Q: What is the target?

A: It is a JAB domain-containing protein from Rhodanobacteraceae, possibly one domain of it, and the design is a 94-residue minibinder. The site spans a target helix and neighbouring loops and strands. All structures and binding effects here are model predictions, not experimental findings.

Q: The target sequence is: MTTQLKCTPQIIETTLRHLREGGEHDVETVVLWLGHATAEVTQITEAYRPDQVATFDRFHISSEAMRAVMAHLRKTRAKIVAQVHSHPREAFHSAADDEWAIVRHAGAHSLVVPNFAEDTTLNNFFDQVAAYELSSDDRWMHIELRTALKLEEP

The starting binder is: GNNKKLSELSLKDLKEIADAIVAFAESENADEYEGEFTITVAGVDFELDVTFELIDGDYIDMEIVFGDEVLFVYGTRSEDDPDEYDYVFAKVQR

Predicted structure:
């Protein structure tokens, strides 16, 4: 059963800003979507960019940066519900993305933005972005972003 | 042991590890633990370095190290079963 994600347009705009900043330097970027989940709905409340080092085709988050994420989660009582990262070209979840996904729990989401987010906007986000959900069988399953993510007012 | 990595374990196996660490800390009445923790999961012996903290009686925060892998665990009590925890697993990219 796919959990419904809800976020504001601001979450998407903030995410795309971070991804474009990485793209200006020809590097990938990952942003974490933090929020609170029920059985039916996950409310995304924050787009969080962890400290990271990245290259043309990968990103790295140090243990120290991840400890900072964990401290932030304790303070806000939030959980990591999704990762959103850029690719230099096509939006898909590679075998490397499967192996090295940051977030691993059933119902976790992974979104991939093509072309370093150069042409991605709020208006075309749902057309450009590939979305995946981690199944209870520990497999990243391609899903339809338009059915999985709903925009809501601030 | 063998050559298995934490990243190769199933979600069920990762939950088993997390639950075992919580159970150990609870049996010691400890809200903090830092040290080695050995467990057999999926037929494999793991010698883990663990940092564990129970915060406000209902949040679990763990760092589990095995070889060159680090697994971060955040847990809250399950609404469906107060004796269970719901975990989020996160790992550091290599």
């Amino acid at each position: 059963m796919t959990t419904q994600l809800k976020c504001t347009p601001q979450i998407i705009e903030t995410t795309l800003r971070h991804l474009r900043e990485g793209g200006e330097h020809d590097v990938e970027t990952v942003v974490l979507w933090l929020g609170h989940a029920t059985a039916e709905v996950t409310q995304i409340t924050e787009a969080y960019r962890p400290d990271q080092v990245a290259t043309f085709d990968r990103f790295h988050i140090s243990s120290e940066a991840m400890r900072a994420v964990m401290a932030h989660l304790r303070k806000t009582r939030a959980k990591i519900v999704a990762q959103v990262h850029s690719h230099p070209r096509e939006a898909f979840h590679s075998a490397a993305d499967d192996e090295w996904a940051i977030v691993r729990h059933a119902g976790a989401h992974s979104l991939v933005v093509p072309n370093f987010a150069e042409d991605t906007t709020l208006n075309n986000f749902f057309d450009q972005v590939a979305a995946y959900e981690l199944s209870s069988d520990d497999r990243w399953m391609h899903i339809e972003l338009r059915t999985a993510l709903k925009l809501e007012e601030p | 042991g063998n050559n298995k990595k934490l990243s190769e374990l199933s979600l069920k196996d990762l939950k088993e590890i997390a639950d075992a660490i919580v159970a150990f800390a609870e049996s010691e009445n400890a809200d903090e633990y830092e040290g080695e923790f050995t467990i057999t999961v999926a037929g494999v012996d793991f010698e883990l370095d663990v940092t564990f903290e129970l915060i406000d009686g209902d949040y679990i925060d763990m760092e589990i190290v095995f070889g060159d892998e680090v697994l971060f665990v955040y847990g809250t009590r399950s609404e469906d079963d107060p004796d269970e925890y719901d975990y989020v697993f996160a790992k550091v990219q290599r």

How do they meet?

A: The binder's sheet lies against the target helix carrying Met66, Arg67, Met70 and Arg74. Its last strand pairs with the target's backbone at Ile102 and Arg104.

Q: What would you expect from S7D/L11Q?

A: Expect roughly unchanged binding. Binder Asp7, in a loop, trades serine's backbone hydrogen bond to target Arg104 for a salt bridge. In the first helix, Gln11 loses leucine's packing on that arginine but hydrogen-bonds to target Ser135, Ala106 and Asp138. Burying polar groups costs them their water, which may offset the new bonds.

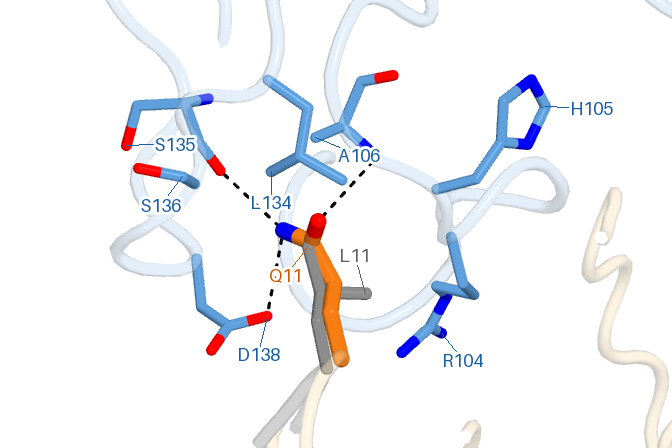
L11Q near target Arg104, His105 and Asp138, with the old side chain gray, the new one orange and target residues blue. Throughout, dashed lines are the polar contacts of just the one model drawn; the text follows the consensus of the predictions, so the two can differ.

Q: Would E63L/F72V/Y74L strengthen the grip?

A: No, the predicted grip is far weaker than at the start. All three sit in the binder's sheet. Leu63 loses glutamate's salt bridge to target Arg67, Val72 lacks phenylalanine's reach to target Arg67 and Met70, and Leu74 still touches that methionine. The binder shifts, and no one change can be singled out.

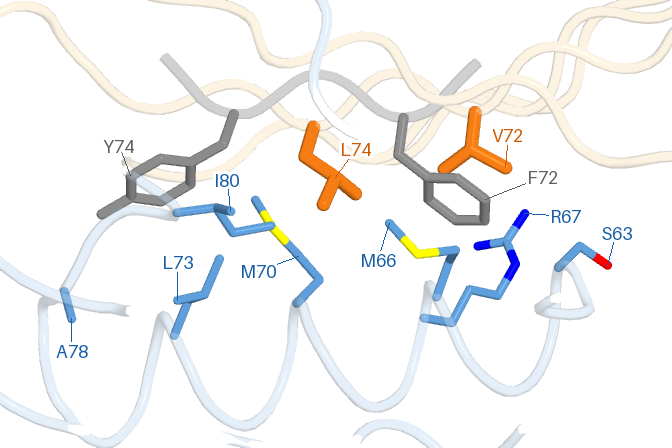
Y74L and F72V beside target Met66, Arg67 and Met70.

Q: Does Y59W/F72P weaken or strengthen binding?

A: It weakens predicted binding greatly. Binder Trp59 spreads over target Leu73, Arg74 and Arg77, where tyrosine packs only on the last. Pro72, however, has no lasting target contact, and the binder moves. Proline lacks a backbone NH and may disturb its strand, though the tryptophan could share the blame.

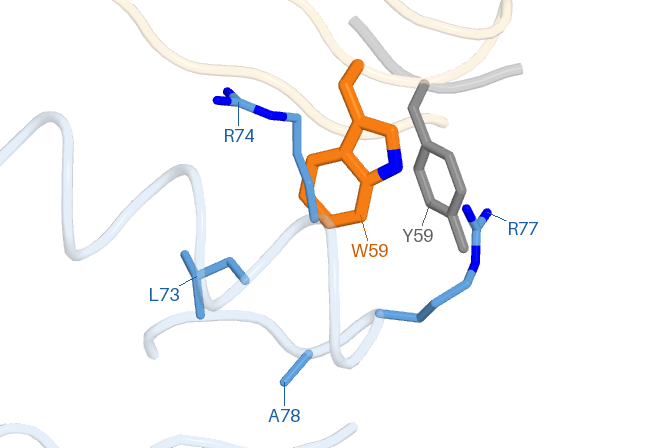
Y59W beside target Leu73, Arg74 and Arg77.

Q: Would V88I/K91V be worth keeping?

A: Not especially; predicted binding barely changes. In the binder's last strand, Ile88 keeps valine's contact with target His105 and also reaches Lys79. Val91 loses lysine's packing on target Trp100 and the hydrogen bonds to Glu99 and Ile102, suggesting those contacts are dispensable or compensated.

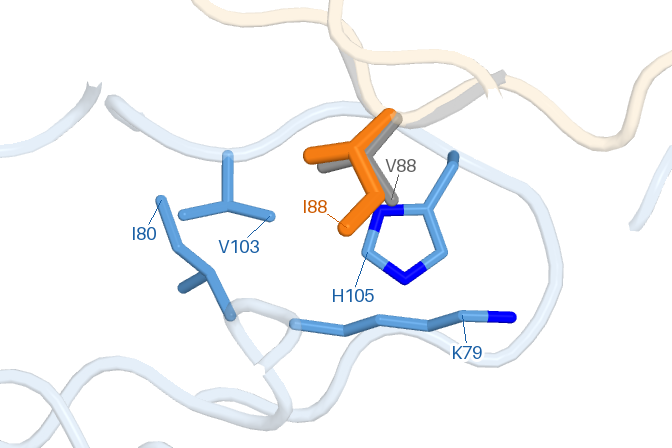
V88I beside target Lys79 and His105.

Q: What's the likely effect of L11M/A90D/R94D?

A: Likely a loss in binding. Binder Met11 keeps only target Arg104 among leucine's partners, and the terminal Asp94 loses arginine's packing on target Trp100. Binder Ala90 rests on target Met66 and Ile102, whereas Asp90 hydrogen-bonds to target Ser63 as the binder shifts. A charge plausibly suits that greasy spot poorly, but it is not tested alone.

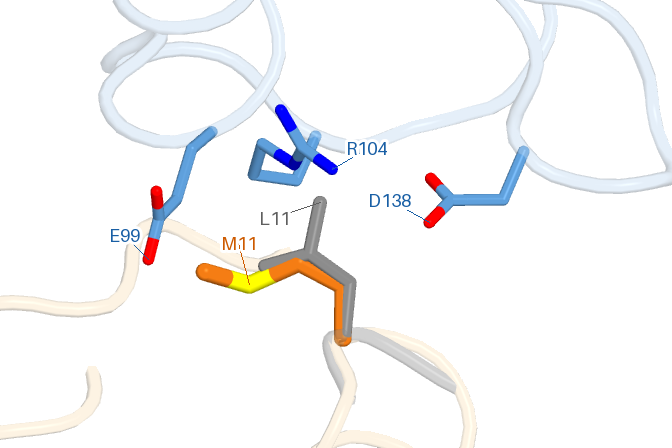
L11M near target Glu99, Arg104 and Asp138, with the old binder laid onto the new pose.

Q: What would you expect from D61N/E63A?

A: Expect weaker binding. In the binder's third strand, Asp61 and Glu63 form salt bridges with target Arg74 and Arg67, which the neutral replacements only graze. Binder Glu53 picks up target Arg74, apparently without making good the loss.

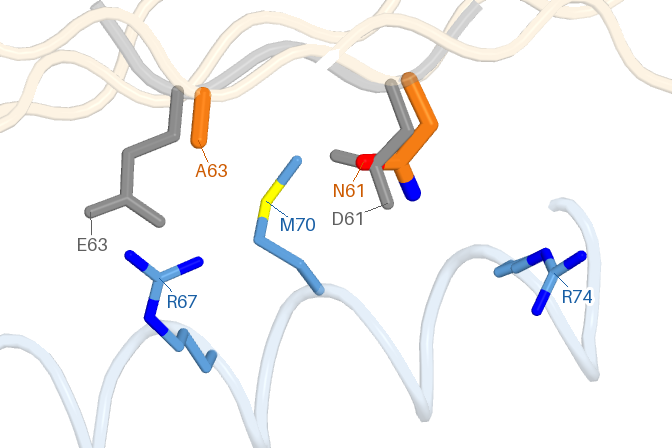
D61N and E63A facing target Arg67, Met70 and Arg74.

Q: Would E63K strengthen the grip?

A: No, the modelled grip is far weaker. Binder Lys63 replaces the salt bridge to target Arg67 with a positive charge close to it. This change stands alone, so lost attraction and added repulsion are the natural explanation.

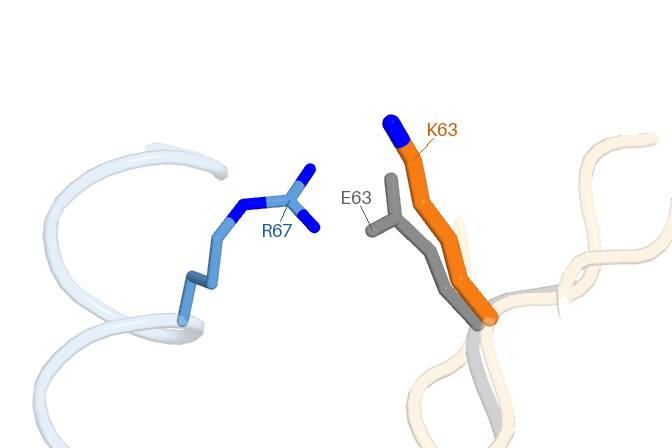
E63K facing target Arg67.

Q: Does Y74V weaken or strengthen binding?

A: It strengthens predicted binding greatly, making this the best design so far. In the fourth strand, binder Tyr74 packs on target Met70, while valine only brushes it and target Leu73, Ala78 and Lys79. Elsewhere, binder Tyr59 gains a hydrogen bond to target Ala78's backbone, and binder Glu63 packs against target Arg67. Valine suits strands, and its smaller size may let the sheet settle better.

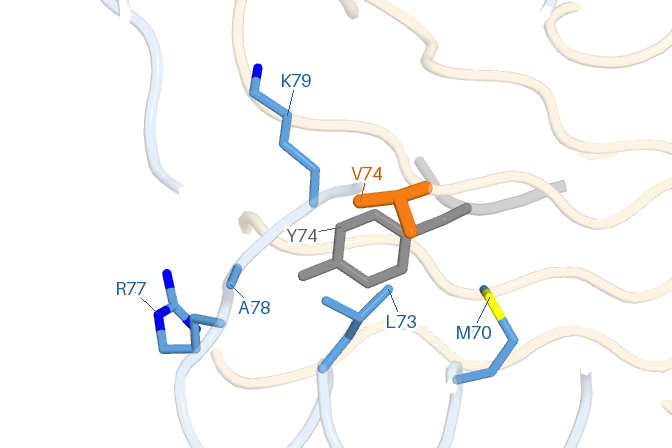
Y74V near target Met70, Leu73, Ala78 and Lys79.

Q: Added to Y74V, would E79L/V88S be worth keeping?

A: Yes, predicted binding improves, and both carry forward. In a binder loop, Leu79 packs on target Ala37 as well as Thr38, which glutamate already touches. Binder Ser88 gives up valine's packing on target Lys79 and Ile80 but adds a hydrogen bond to His105. Either the nonpolar contact or the new bond could be responsible.

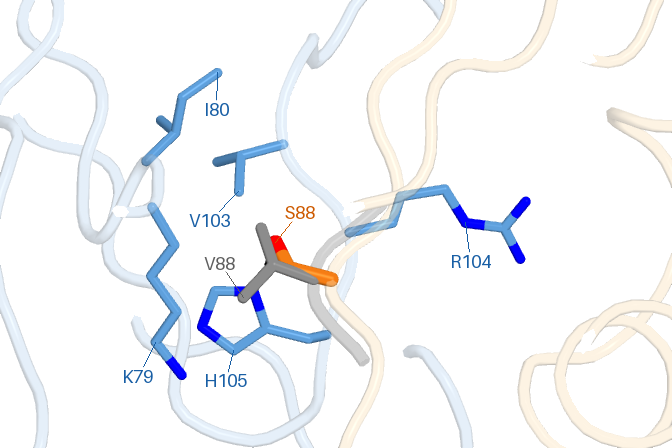
V88S beside target Lys79, Ile80 and His105.

Q: What's the likely effect of F72M?

A: Likely a loss against the best design so far. Binder Met72 touches the same target Met66, Arg67 and Met70, so its partners do not explain the drop. A flat, rigid ring may cover this helix face better than a flexible chain.

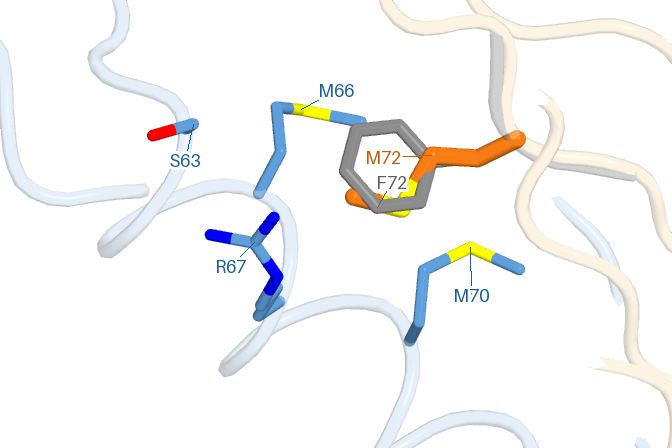
F72M against target Met66, Arg67 and Met70.

Q: What would you expect from L11D/E53R?

A: Expect roughly unchanged binding. Binder Asp11 exchanges leucine's packing for hydrogen bonds involving target Ala106 and Asp138. In the second strand, Glu53 hardly reaches target Arg74, while Arg53 packs against it despite their like charges. Repulsion seems more tolerable here than at binder position 63, unless the two changes offset each other.

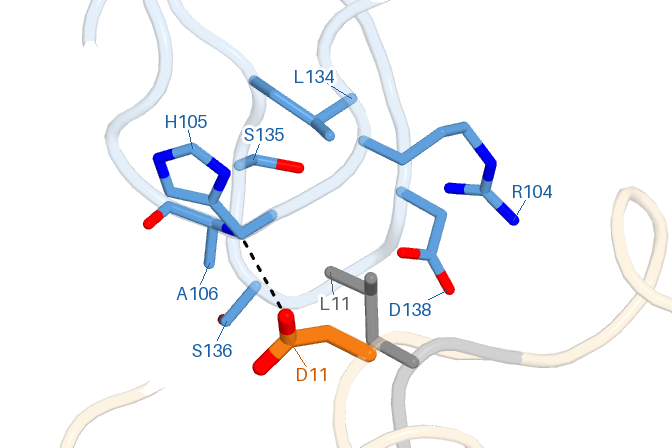
L11D near target Arg104, His105, Ala106 and Asp138.

Q: Would D61T/K91I/Q93P strengthen the grip?

A: Yes, the predicted grip improves, and all three join the best design so far. Binder Thr61 loses the salt bridge to target Arg74 but still packs on it and adds target Met70. Binder Ile91 drops the hydrogen bonds to target Glu99 and Ile102, and Pro93 leaves target Trp100; both touch the target only lightly. Contacts explain little of the gain. Threonine and isoleucine favor strands and proline may stiffen the end, but their shares are unknown.

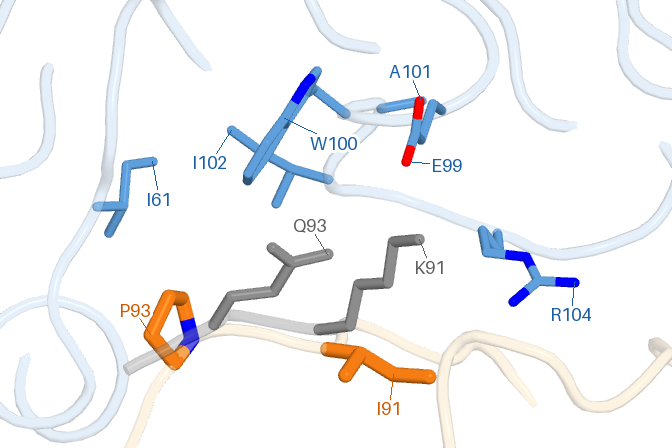
Q93P and K91I near target Ile61, Trp100, Ile102 and Arg104.

Q: Does S7F/F89Y weaken or strengthen binding?

A: Neither; the prediction is steady. Binder Phe7 packs on target Glu99 and Trp100 and makes a backbone hydrogen bond to Arg104, which serine now scarcely touches. Binder Tyr89 keeps phenylalanine's backbone pairing and packing with that arginine, so its hydroxyl seems to add little.

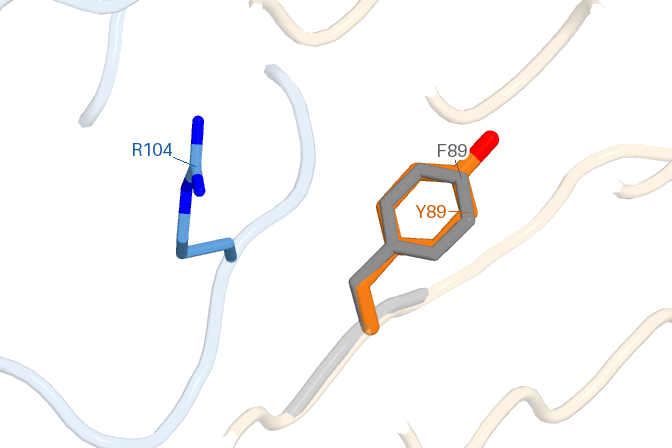
F89Y beside target Arg104.

Q: Would L11M/F89V/R94Y be worth keeping?

A: No, predicted binding declines. Binder Met11 trades target Arg104 and Asp138 for Ala106, keeping His105. Binder Val89 retains the pairing with target Arg104 and adds His105, while Tyr94 loses a backbone hydrogen bond to target Ser63. Binder Leu9 and Ser88 also lose hydrogen bonds, so the cause remains unresolved.

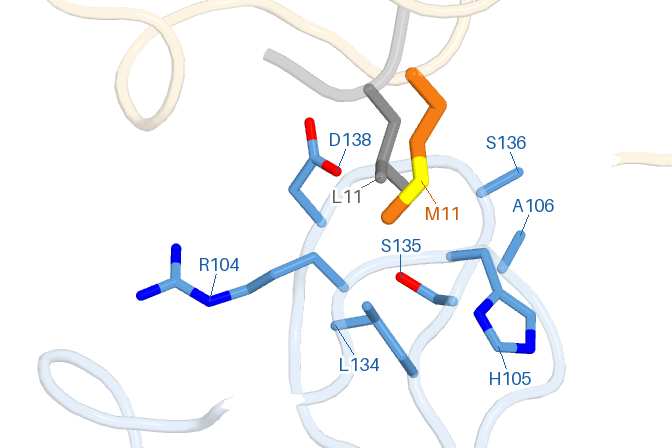
L11M near target Arg104, His105, Ala106 and Asp138.

Q: What's the likely effect of L79M?

A: Likely no real change, so leucine stays. Binder Leu79 packs on target Thr38, whereas methionine just skims target Ala39. That particular loop contact seems to matter little.

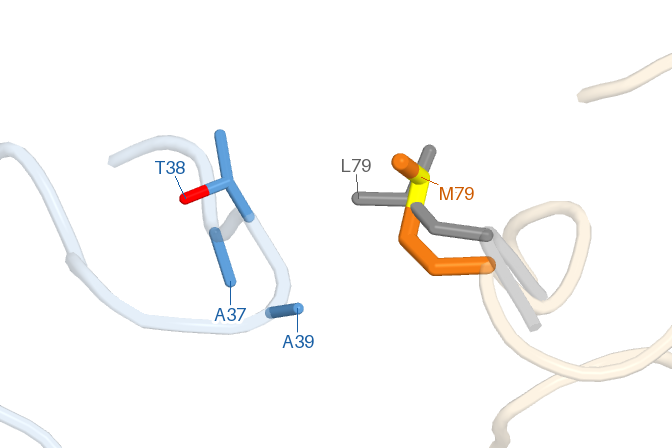
L79M near target Ala37, Thr38 and Ala39.

Q: What would you expect from E63G/F72M/S88N?

A: Expect much weaker binding. Binder Gly63 loses both packing and salt bridge with target Arg67, and glycine tends to destabilize strands. Binder Met72 keeps the ring's partners but is already unfavorable alone. Binder Asn88 keeps the bond to target His105 and adds contacts with target Lys79 and Ile80, yet any benefit is outweighed.

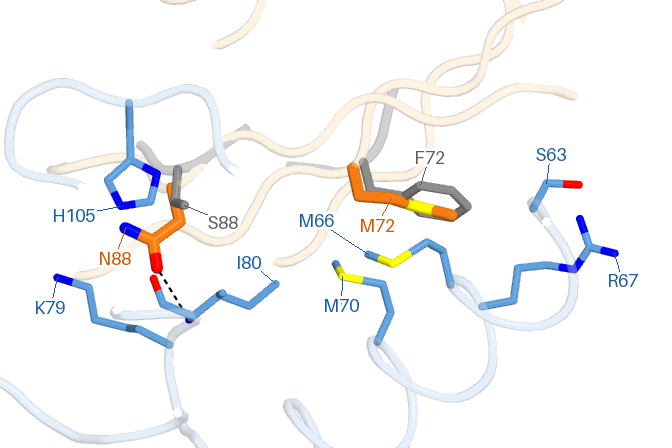
F72M and S88N near target Met66, Arg67, Met70, Ile80 and His105.

Q: Would E53L/I55V/I91V strengthen the grip?

A: No, predicted binding stays about level. Binder Leu53 packs on target Arg74 in place of the salt bridge glutamate now makes, and binder Thr61 gains a hydrogen bond to that arginine. Binder Val55 swaps isoleucine's packing there for a backbone hydrogen bond to target Arg77, and Val91 remains marginal. These trades may simply balance.

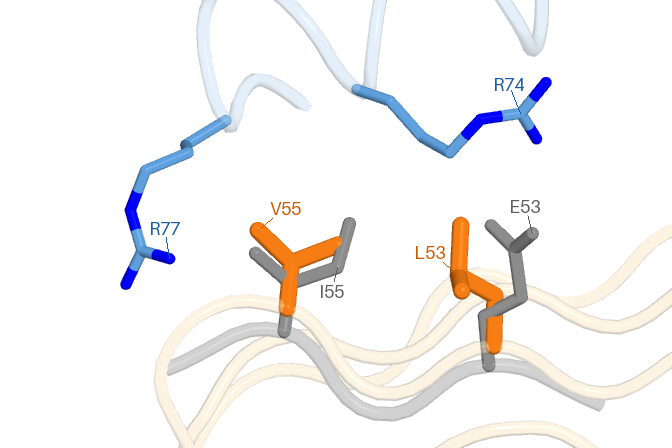
I55V and E53L beside target Arg74 and Arg77.

Q: Which design comes out best overall?

A: The one carrying D61T/Y74V/E79L/V88S/K91I/Q93P. It is predicted to bind far better than the start, with a confidently modelled interface.

Its sequence is: GNNKKLSELSLKDLKEIADAIVAFAESENADEYEGEFTITVAGVDFELDVTFELIDGDYITMEIVFGDEVLFVVGTRSLDDPDEYDYSFAIVPR

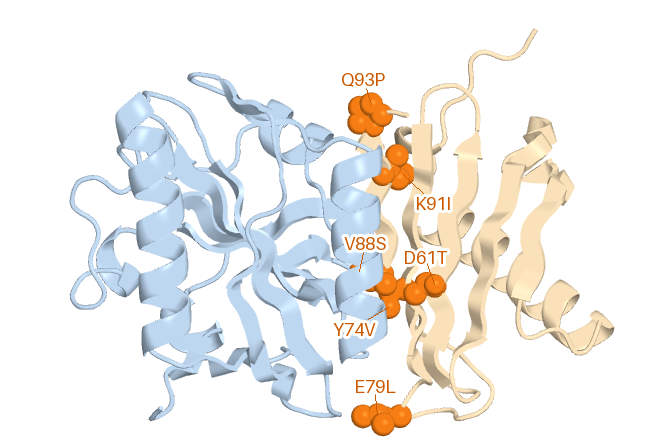
The final complex, with the target pale blue, the binder pale orange and side chains that differ from the start as orange spheres.

Q: What does this target want from a binder?

A: The predictions favor a sheet that fits its helix. The clearest evidence supports binder Phe72 over target Met66, Arg67 and Met70, a small valine at binder position 74, and binder Glu63 opposite target Arg67. Binder Asp56, Asp58 and Tyr59 engage target Arg77, though none is tested alone. Binder position 61 can do without a charge when threonine packs there.

Along the other edge, the favored design pairs binder Phe89's backbone with target Arg104, bonds Ser88 to target His105 and rests a small Ala90 on target Ile102. Binder positions 7, 11, 53 and 79 appear more tolerant, and extra contacts there need not improve the prediction.

The predictions argue against lysine at binder position 63, methionine at 72 and bulky tyrosine at 74. Every mutant that replaces binder Glu63 or Phe72 fares worse, and mutants with binder Asp90 or Met11 also decline, though those two appear only alongside other changes.